Interviewer: What is the target?

Designer: It is bS16, a small ribosomal subunit protein from Myxococcia, possibly just one domain of it. The binder is an antibody Fv.

Interviewer: Here are the sequences.

Target: MVRVRMTRKGTSKRSFFRIVVADERSPRDGRFIEQVGWYDPLPNPAKVKLNLERYRHWLKVGARPTETVAQIAKRYEKALSAAKQ

Starting Fv: VH: QVQLVQSGAEVKETGESLNISCKVSGNNFTDYSISWVRQMPGNGLEWMGRIHPLVSVTNYRPSFQGHVTISADKSTSTAYLQWRSLKASDTAMYYCARHAMGFGPLLIYSPDSNIWGQGTMVTVSS VL: EIVMTQSPLTLPVTPGAPASISCRSSQSLLNEYGNNLLDWYLQKPGQSPQLLIYLASNRASGVPDRFSGSGSGTDFTLKISRVEAEDVGVYYCMQNTYTYDFGQGTRLEIK

Predicted structure:
Amino acid sequence: MVRVRMTRKGTSKRSFFRIVVADERSPRDGRFIEQVGWYDPLPNPAKVKLNLERYRHWLKVGARPTETVAQIAKRYEKALSAAKQ
Amino acid sequence: QVQLVQSGAEVKETGESLNISCKVSGNNFTDYSISWVRQMPGNGLEWMGRIHPLVSVTNYRPSFQGHVTISADKSTSTAYLQWRSLKASDTAMYYCARHAMGFGPLLIYSPDSNIWGQGTMVTVSS
Amino acid sequence: EIVMTQSPLTLPVTPGAPASISCRSSQSLLNEYGNNLLDWYLQKPGQSPQLLIYLASNRASGVPDRFSGSGSGTDFTLKISRVEAEDVGVYYCMQNTYTYDFGQGTRLEIK
């Protein structure tokens, strides 16, 4: 089973996250299939990049996002939609 | 409509532990960061640190690192400030505050996102 | 940490007169999107702080238009065009880039 999840990078004082596609059996911070984005919660505004085309592709072929990734993706899509208005 | 309701005043002795709380009403707890701010008697505001509940990331002012622990419980929409061992210099008013989290290059900043709790007075006798 | 320096620390003002409070940061508060990450708060006696100005120059909801903020980078100013009795309290600038840091506060008094 394939998941879209976050892996922690950076130091304990400066957390940074990759958004990755990985086999569910892989260790949380282990090997992954593809990085589809990243998230940095600490700056103002929080920095995020998500390749929505790749993210949606993986969901279409059966990957399931964690709740946190799903929330980040939803907000990113909402922010993009608001900017076009 | 959104309120940050803090736990009641505390009177403690040095060396005791303490956990004070800040409950955020309404939805969207994980959309914001929660800060703790200290105000010692007769003094100004001092930011202690914050938590981002969505990812459980904290950052602290260096002077508070290791002395206090900031945490959050997403299921109860509550943030916490904890001491393992209180000092007399911890006597102060403590506020929690909710801050807007901008999001990516498409920042939407809302001034109504910056809401403060009523404060929790902590008195530590030696 | 960013050192935030306010002046003056005590500001006696005659009712109806203008007031001006300076805030200087030890490093630039501009982010990569051109926003100055500087807020102004008022703490009235016995109350929690309340937001007056965000992003250096924008009034928060419900704040009278006699309050205005200006400045960029490292130098910021809060102005009150005509001070009223209800404006008494302590004014704080706060930077909110990475860590948050407050200025020392400016106590506004009616003389």
């Amino acid at each position: 089973m394939v998941r879209v999840r976050m892996t922690r990078k950076g130091t304990s004082k400066r957390s940074f996250f990759r958004i990755v596609v990985a086999d569910e059996r892989s260790p949380r911070d282990g090997r992954f299939i593809e990085q589809v984005g990243w998230y940095d919660p600490l700056p103002n505004p929080a920095k995020v990049k998500l390749n929505l085309e790749r993210y949606r592709h993986w969901l279409k072929v059966g990957a399931r996002p964690t709740e946190t990734v799903a929330q980040i993706a939803k907000r990113y899509e909402k922010a993009l939609s608001a900017a076009k208005q | 409509q959104v309120q940050l309701v803090q736990s009641g005043a505390e009177v403690k002795e040095t060396g005791e532990s303490l956990n004070i709380s800040c409950k955020v009403s309404g939805n969207n707890f994980t959309d914001y960061s929660i800060s703790w701010v200290r105000q010692m008697p007769g003094n100004g505001l001092e930011w202690m640190g914050r938590i981002h509940p969505l990812v459980s990331v904290t950052n602290y002012r260096p002077s508070f690192q290791g002395h206090v622990t900031i945490s959050a419980d997403k299921s109860t929409s509550t943030a916490y400030l904890q001491w393992r061992s209180l000092k007399a210099s911890d006597t102060a008013m403590y506020y929690c505050a909710r801050h807007a989290m901008g999001f990516g290059p498409l920042l939407i900043y809302s001034p109504d996102s910056n809401i403060w709790g009523q404060g929790t007075m902590v008195t530590v006798s030696s | 940490e960013i050192v935030m320096t306010q002046s003056p620390l005590t500001l006696p003002v005659t009712p109806g007169a203008p007031a001006s409070i300076s805030c200087r940061s030890s490093q630039s508060l501009l982010n990569e999107y051109g926003n100055n990450l500087l807020d102004w708060y008022l703490q009235k006696p016995g109350q929690s702080p309340q937001l007056l100005i965000y992003l250096a120059s924008n009034r928060a909801s419900g704040v009278p238009d006699r309050f205005s903020g200006s400045g960029s980078g490292t130098d910021f100013t809060l102005k009150i065009s005509r001070v009223e009795a209800e404006d008494v309290g302590v004014y704080y600038c706060m930077q909110n880039t990475y860590t948050y840091d407050f200025g020392q506060g400016t106590r506004l008094e009616i003389k």

Where is the site?

Designer: It spans the stretch from Tyr39 to Val48, a helical face from Thr68 onward, and nearby strand residues such as Phe17. Numbering is sequential along each chain; H: and L: mark the binder's heavy and light chains, and target residues have no prefix. Every structure and every shift in binding here is computed, and none is confirmed by measurement.

Interviewer: Do H:Phe103 to Ile, H:Leu106 to Phe, H:Leu107 to Phe and L:Asn31 to Leu improve recognition of the target?

Designer: No, predicted recognition worsens. In CDR-H3, H:Phe103 lies against Tyr39, Val48, Ile72, Arg75 and Tyr76, and the smaller Ile misses Tyr39 and Ile72. The new phenylalanines reach nothing extra, while L:Leu31 gives up a hydrogen bond to the Asn44 backbone. Either loss could matter.

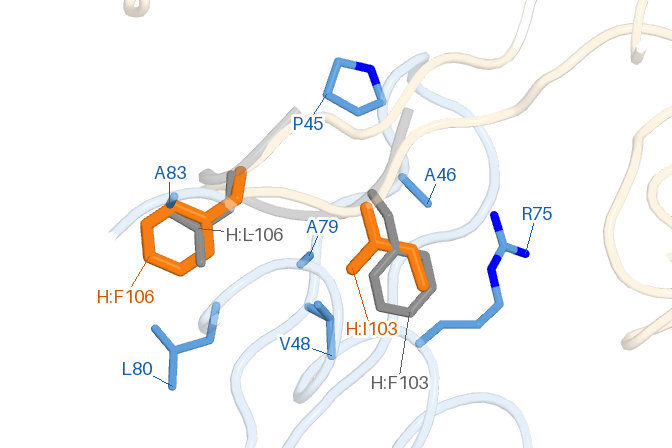
H:Phe103 to Ile and H:Leu106 to Phe near Val48, Arg75 and Ala79, with old side chains gray, new ones orange and target residues blue. Each close-up shows one of several predicted models, with close polar atoms joined by dashes; the text counts only contacts that most of the models share.

Interviewer: How does a candidate with H:Val55 to Leu, H:Gly102 to Ser, H:Gly104 to Ala and L:Leu37 to Phe stack up against the starting design?

Designer: Far behind in predicted binding, and no reliable complex emerges. Originally H:Val55 nestles against Met6, Phe17, Tyr39 and Pro41, and both glycines hydrogen-bond to Ala46, backbone to backbone. Every substitution adds bulk, so crowding is plausible.

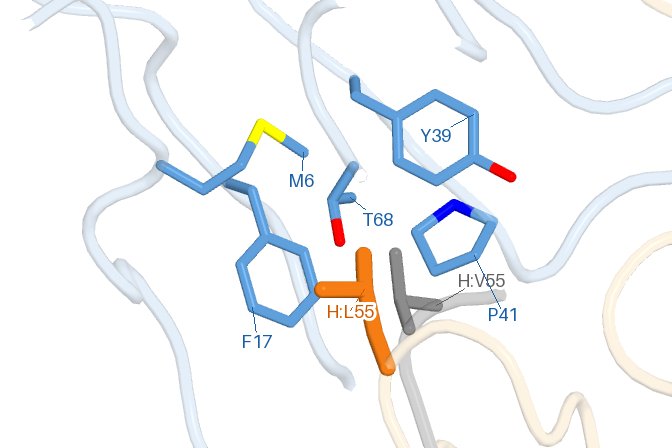
H:Val55 to Leu beside Met6, Phe17, Tyr39 and Pro41.

Interviewer: Are H:Val55 to Ala, H:Phe103 to Leu, H:Leu106 to Val and L:Tyr98 to His worth making?

Designer: Probably not; binding is predicted to fall. H:Ala55 retains only Phe17, H:Leu103 loses Ile72 and Tyr76, and H:Val106 reaches only Ala79. L:His98 still meets Leu42. Smaller side chains seem to leave the hydrophobic surface underfilled.

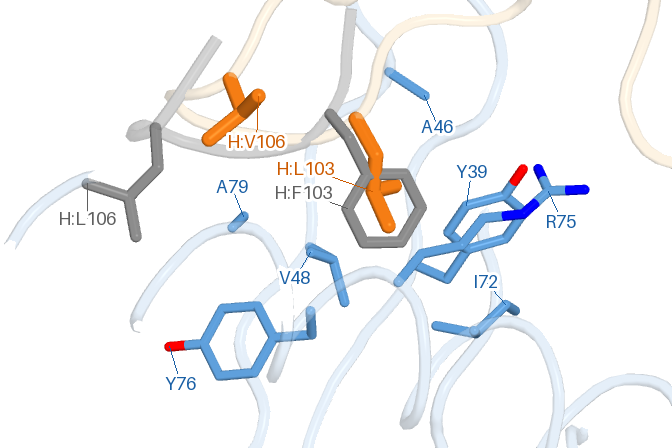
H:Phe103 to Leu and H:Leu106 to Val near Tyr39, Ile72, Tyr76 and Ala79.

Interviewer: Would H:Leu106 to Asp with L:Tyr98 to Arg strengthen the grip?

Designer: No, predicted binding stays roughly where it is. H:Asp106 lets go of Leu80 but keeps Ala79 and Ala83, and L:Arg98 moves from Leu42 to Pro43. Both positions appear to tolerate charge. The starting design remains the current lead.

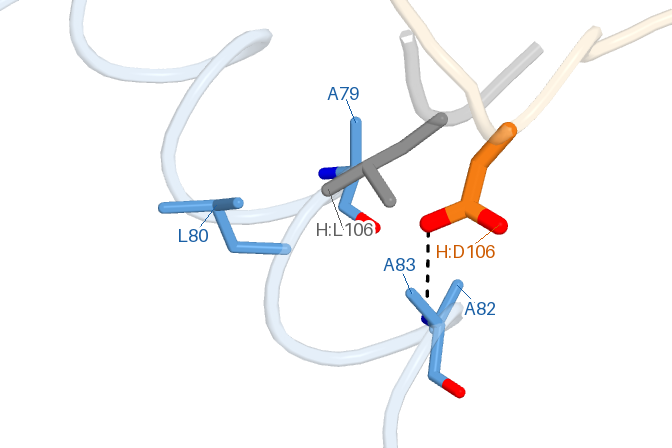
H:Leu106 to Asp beside Ala79, Leu80 and Ala83.

Interviewer: Is L:Tyr100 to Glu deleterious to binding?

Designer: No, it is predicted to be advantageous, and this becomes the current lead. Neither residue at this CDR-L3 position touches the target steadily, and a few contacts elsewhere disappear, so the contacts do not explain the gain.

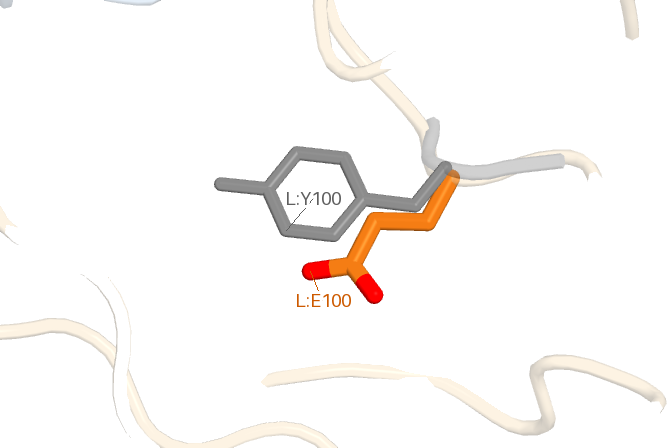
L:Tyr100 to Glu, with no target residue close enough to draw.

Interviewer: Do H:Met101 to Glu and L:Ala60 to Phe strengthen the binder's hold?

Designer: Yes, modelled binding strengthens, and both carry forward. H:Met101 only grazes Arg75, whereas Glu forms a salt bridge with it and a hydrogen bond to Tyr39. A carboxylate suits that pairing of positive charge and hydroxyl. L:Phe60 makes no steady contact, so Glu is the likelier contributor, though the pair is not separated.

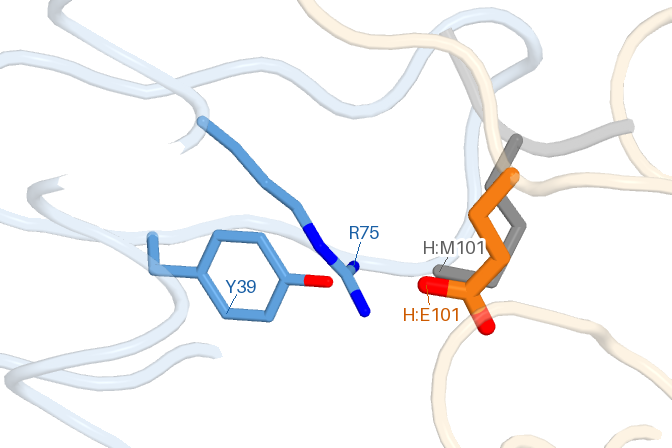
H:Met101 to Glu beside Tyr39 and Arg75.

Interviewer: Do H:Asn59 to Ser, H:Glu101 to Asp, H:Phe103 to Ser and H:Leu107 to Phe improve recognition?

Designer: No, predicted recognition worsens sharply, and the binder has no dependable placement. Ser removes the H:Phe103 ring from its hydrophobic bed, and Asp shortens the side chain that reaches Tyr39 and Arg75. Both are suspects, without structural confirmation.

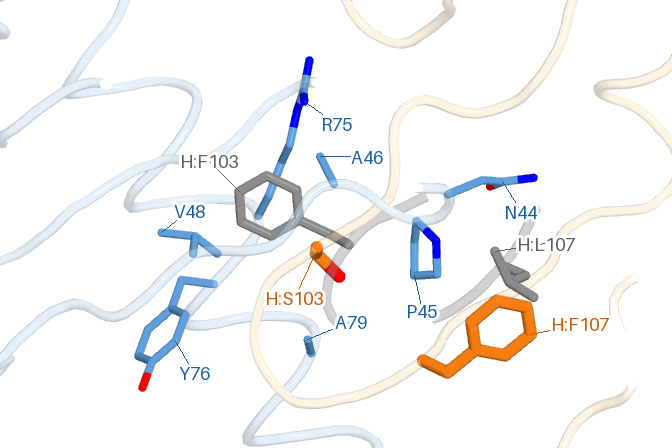
H:Phe103 to Ser and H:Leu107 to Phe near Pro45, Val48, Arg75 and Tyr76.

Interviewer: How do H:Asp31 to Trp, H:Ser56 to Trp, H:Asn59 to Phe and H:Gly102 to Leu compare with the current lead?

Designer: Far behind, by prediction. H:Trp31 rests on Gln71 and Arg75 but sacrifices a salt bridge to the latter. H:Phe59 meets Leu42, and H:Trp56 finds no steady partner. H:Leu102 touches Pro45 but loses the backbone bond to Ala46. The added packing apparently cannot repay the lost polar pairings.

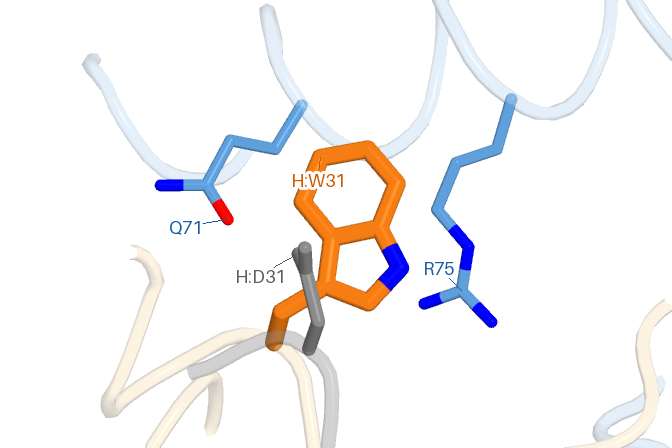
H:Asp31 to Trp beside Gln71 and Arg75.

Interviewer: Is L:Asn96 to Leu worth it?

Designer: Probably not; weaker binding is expected. In the current lead, this CDR-L3 residue hydrogen-bonds to Asn44 through both backbone and side chain. Leu keeps only the backbone bond. As a lone substitution, it points fairly directly to the value of the amide.

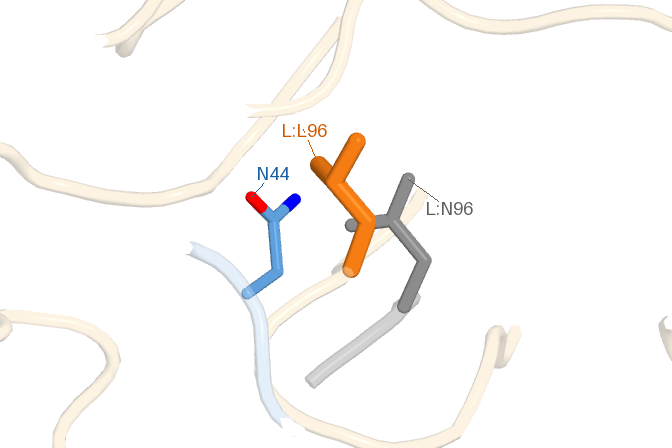
L:Asn96 to Leu beside Asn44.

Interviewer: Would L:Tyr98 to Leu tighten the grip?

Designer: No, computed binding hardly moves. Leu covers Leu42 and Pro43 just as Tyr does, suggesting that the ring and hydroxyl are dispensable. The current lead keeps Tyr.

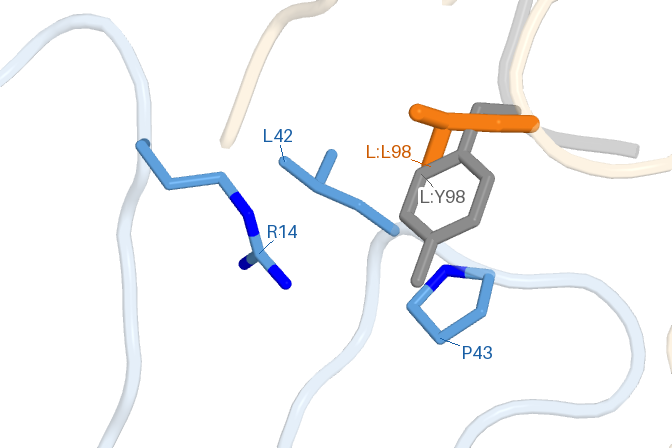
L:Tyr98 to Leu near Arg14, Leu42 and Pro43.

Interviewer: Are H:His52 to Val and H:Pro111 to Glu deleterious?

Designer: No, they are predicted to be neutral together. In CDR-H2, Val sits against Pro41 as His does, and position H:111 makes no steady contact either way. The bond from H:Glu101 to Tyr39 is among the contacts lost, without evident cost.

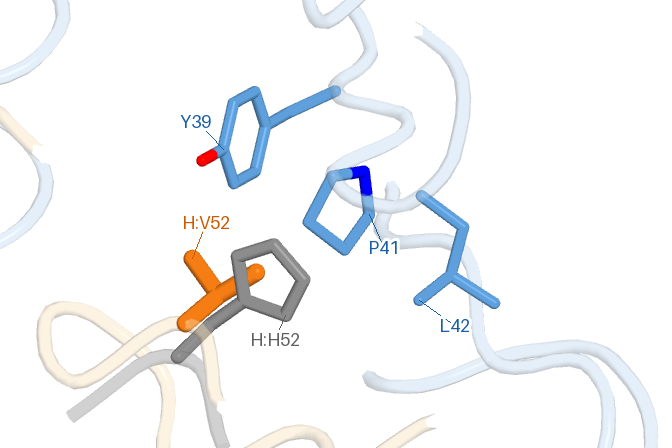
H:His52 to Val near Tyr39, Pro41 and Leu42.

Interviewer: Does H:His52 to Val strengthen the hold when paired with H:Ser110 to Asp?

Designer: No, predicted binding is about the same. Val again preserves the Pro41 contact, and H:Asp110, like Ser, has no steady target partner. A small nonpolar group seems sufficient against that proline. Neither pair is kept.

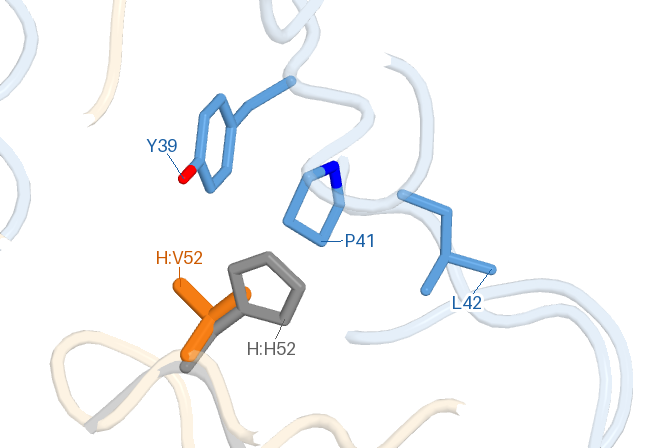
H:His52 to Val beside Pro41, with Tyr39 and Leu42 nearby.

Interviewer: Do H:Ser33 to Thr, H:His52 to Val, H:His99 to Arg and H:Ala100 to Arg improve recognition?

Designer: Yes, predicted recognition improves, making this the current lead. H:Val52 keeps Pro41, the other three have no steady target contact, and H:Glu101 now also leans on Ala46. Since Val looks neutral in the earlier pairs, the others may help by shaping CDR-H3, but that is an inference.

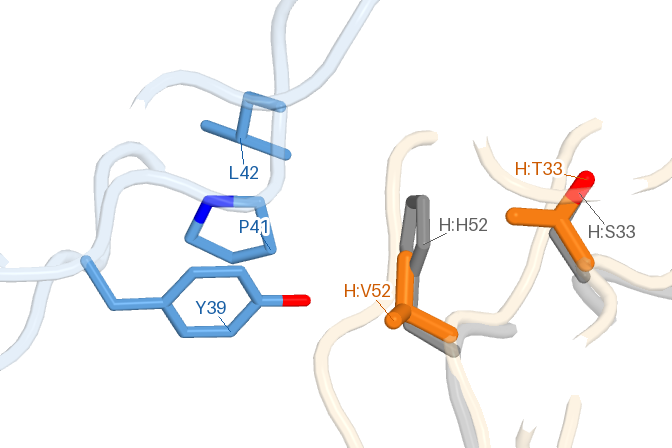
H:His52 to Val and H:Ser33 to Thr, with Tyr39, Pro41 and Leu42.

Interviewer: How do H:Glu101 to Trp, H:Gly102 to Asp, L:Tyr33 to Val and L:Leu37 to Gly stack up?

Designer: Far behind the current lead in the predictions. H:Trp101 still bonds to Tyr39 but loses the Arg75 salt bridge and the Ala46 contact. H:Asp102 retains the backbone bond to Ala46. In CDR-L1, the smaller residues abandon Pro45 and a faint touch on Asn44. The cost may be shared among these losses.

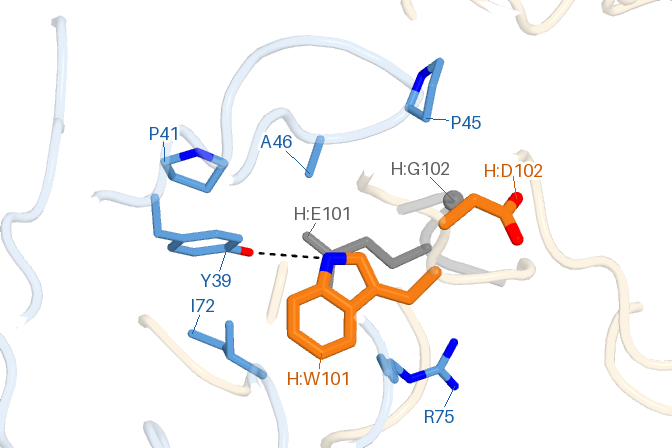
H:Glu101 to Trp and H:Gly102 to Asp near Tyr39, Ala46 and Arg75.

Interviewer: Are H:Leu54 to Tyr and L:Thr97 to Tyr worth making?

Designer: Probably not; a large fall in binding is predicted. H:Leu54 fits against Thr68, Gln71 and Ile72, whereas Tyr shifts to Gln71 and Arg75, and neighbouring H:Val55 loses Phe17. L:Tyr97 preserves its backbone bond to Asn44, so a poor fit at H:54 is the likelier cause.

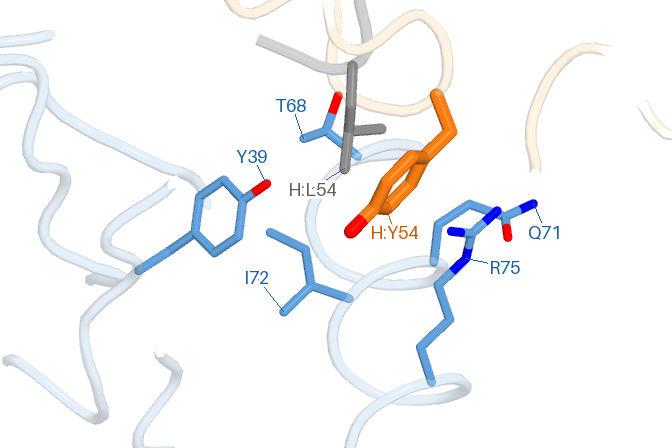
H:Leu54 to Tyr near Thr68, Gln71, Ile72 and Arg75.

Interviewer: Would H:Leu54 to Gln alone strengthen the grip?

Designer: No, the modelled grip weakens. Gln still touches Thr68 and Ile72 and even hydrogen-bonds to Gln71. That bond presumably fails to offset placing a polar amide on a patch suited to leucine.

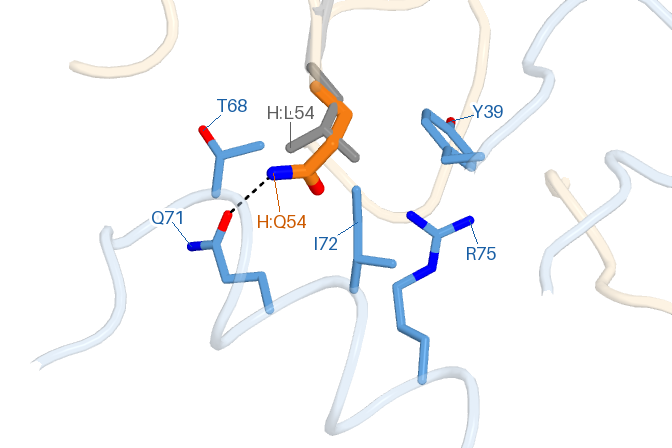
H:Leu54 to Gln beside Thr68, Gln71 and Ile72.

Interviewer: Are H:Val52 to Tyr, H:Arg99 to His, H:Arg100 to Ala and H:Glu101 to Met deleterious?

Designer: Yes, strongly so in the predictions. The last three restore starting residues, and H:Met101 merely brushes Tyr39 and Arg75 where Glu bonds to both. H:Tyr52 adds packing and a hydrogen bond at Leu42, yet the candidate still falls. Undoing parts of the earlier gains probably matters, though Tyr's own effect is unresolved.

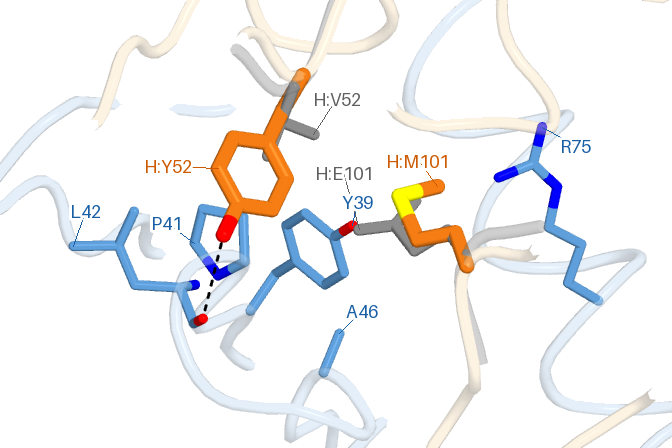
H:Glu101 to Met and H:Val52 to Tyr near Tyr39, Pro41, Leu42 and Arg75.

Interviewer: Do H:Glu101 to Gln and H:Tyr109 to Arg strengthen the hold?

Designer: No, expected binding stays roughly level, so neither is kept. Gln loses the salt bridge but keeps Tyr39 and Ala46, bonds to the Pro41 backbone, and engages Arg75 through its own backbone. H:Arg109 has no steady contact. Hydrogen bonding can apparently substitute for charge at H:101.

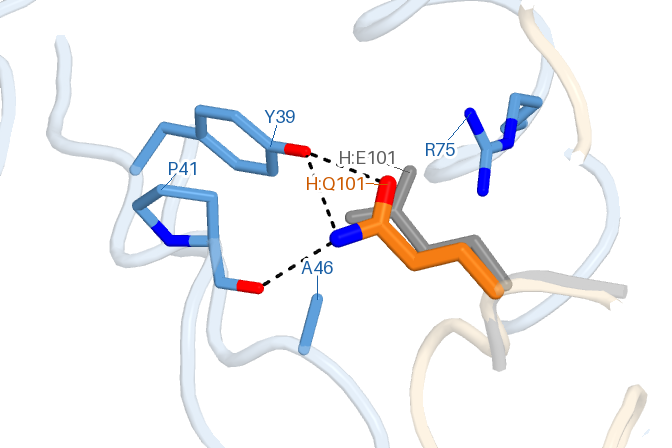
H:Glu101 to Gln near Tyr39, Pro41, Ala46 and Arg75.

Interviewer: Which design is best overall?

Designer: The one carrying H:Ser33 to Thr, H:His52 to Val, H:His99 to Arg, H:Ala100 to Arg, H:Met101 to Glu, L:Ala60 to Phe and L:Tyr100 to Glu. It is predicted to bind far better than the start, with moderate confidence in its interface.

Final Fv: VH: QVQLVQSGAEVKETGESLNISCKVSGNNFTDYTISWVRQMPGNGLEWMGRIVPLVSVTNYRPSFQGHVTISADKSTSTAYLQWRSLKASDTAMYYCARRREGFGPLLIYSPDSNIWGQGTMVTVSS VL: EIVMTQSPLTLPVTPGAPASISCRSSQSLLNEYGNNLLDWYLQKPGQSPQLLIYLASNRFSGVPDRFSGSGSGTDFTLKISRVEAEDVGVYYCMQNTYTEDFGQGTRLEIK

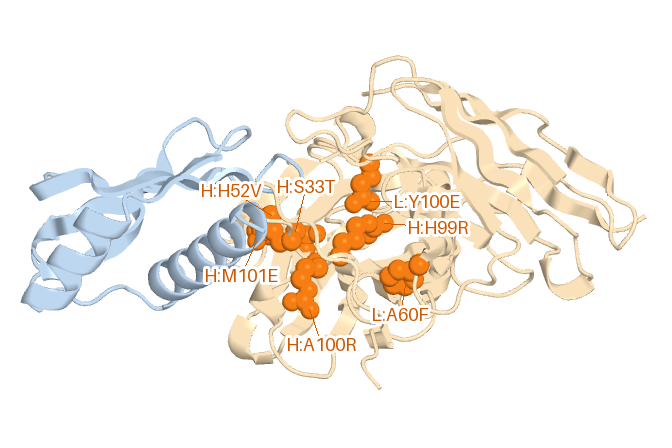
The final complex, with the target pale blue, the binder pale orange and side chains that differ from the start as orange spheres.

Interviewer: So what does this target want from a binder?

Designer: The predictions favor well-fitted hydrophobic residues: Phe at H:103 between Tyr39, Val48 and the helix, Leu at H:54 against Thr68 and Ile72, and Val at H:55 against Phe17 and Pro41. Around them, they favor Glu or Gln at H:101 facing Tyr39 and Arg75, Asn at L:96 for Asn44, and glycines at H:102 and H:104, whose backbones pair with Ala46. Support is firmest for H:54 and L:96, each changed alone; the rest comes from grouped substitutions.

Positions H:52, H:106 and L:98 look more forgiving, and residues without steady target contact, such as L:100, can still matter. The predictions argue against shrinking H:Phe103, making H:54 polar or aromatic, enlarging the glycines, and trading established polar bonds for bulk.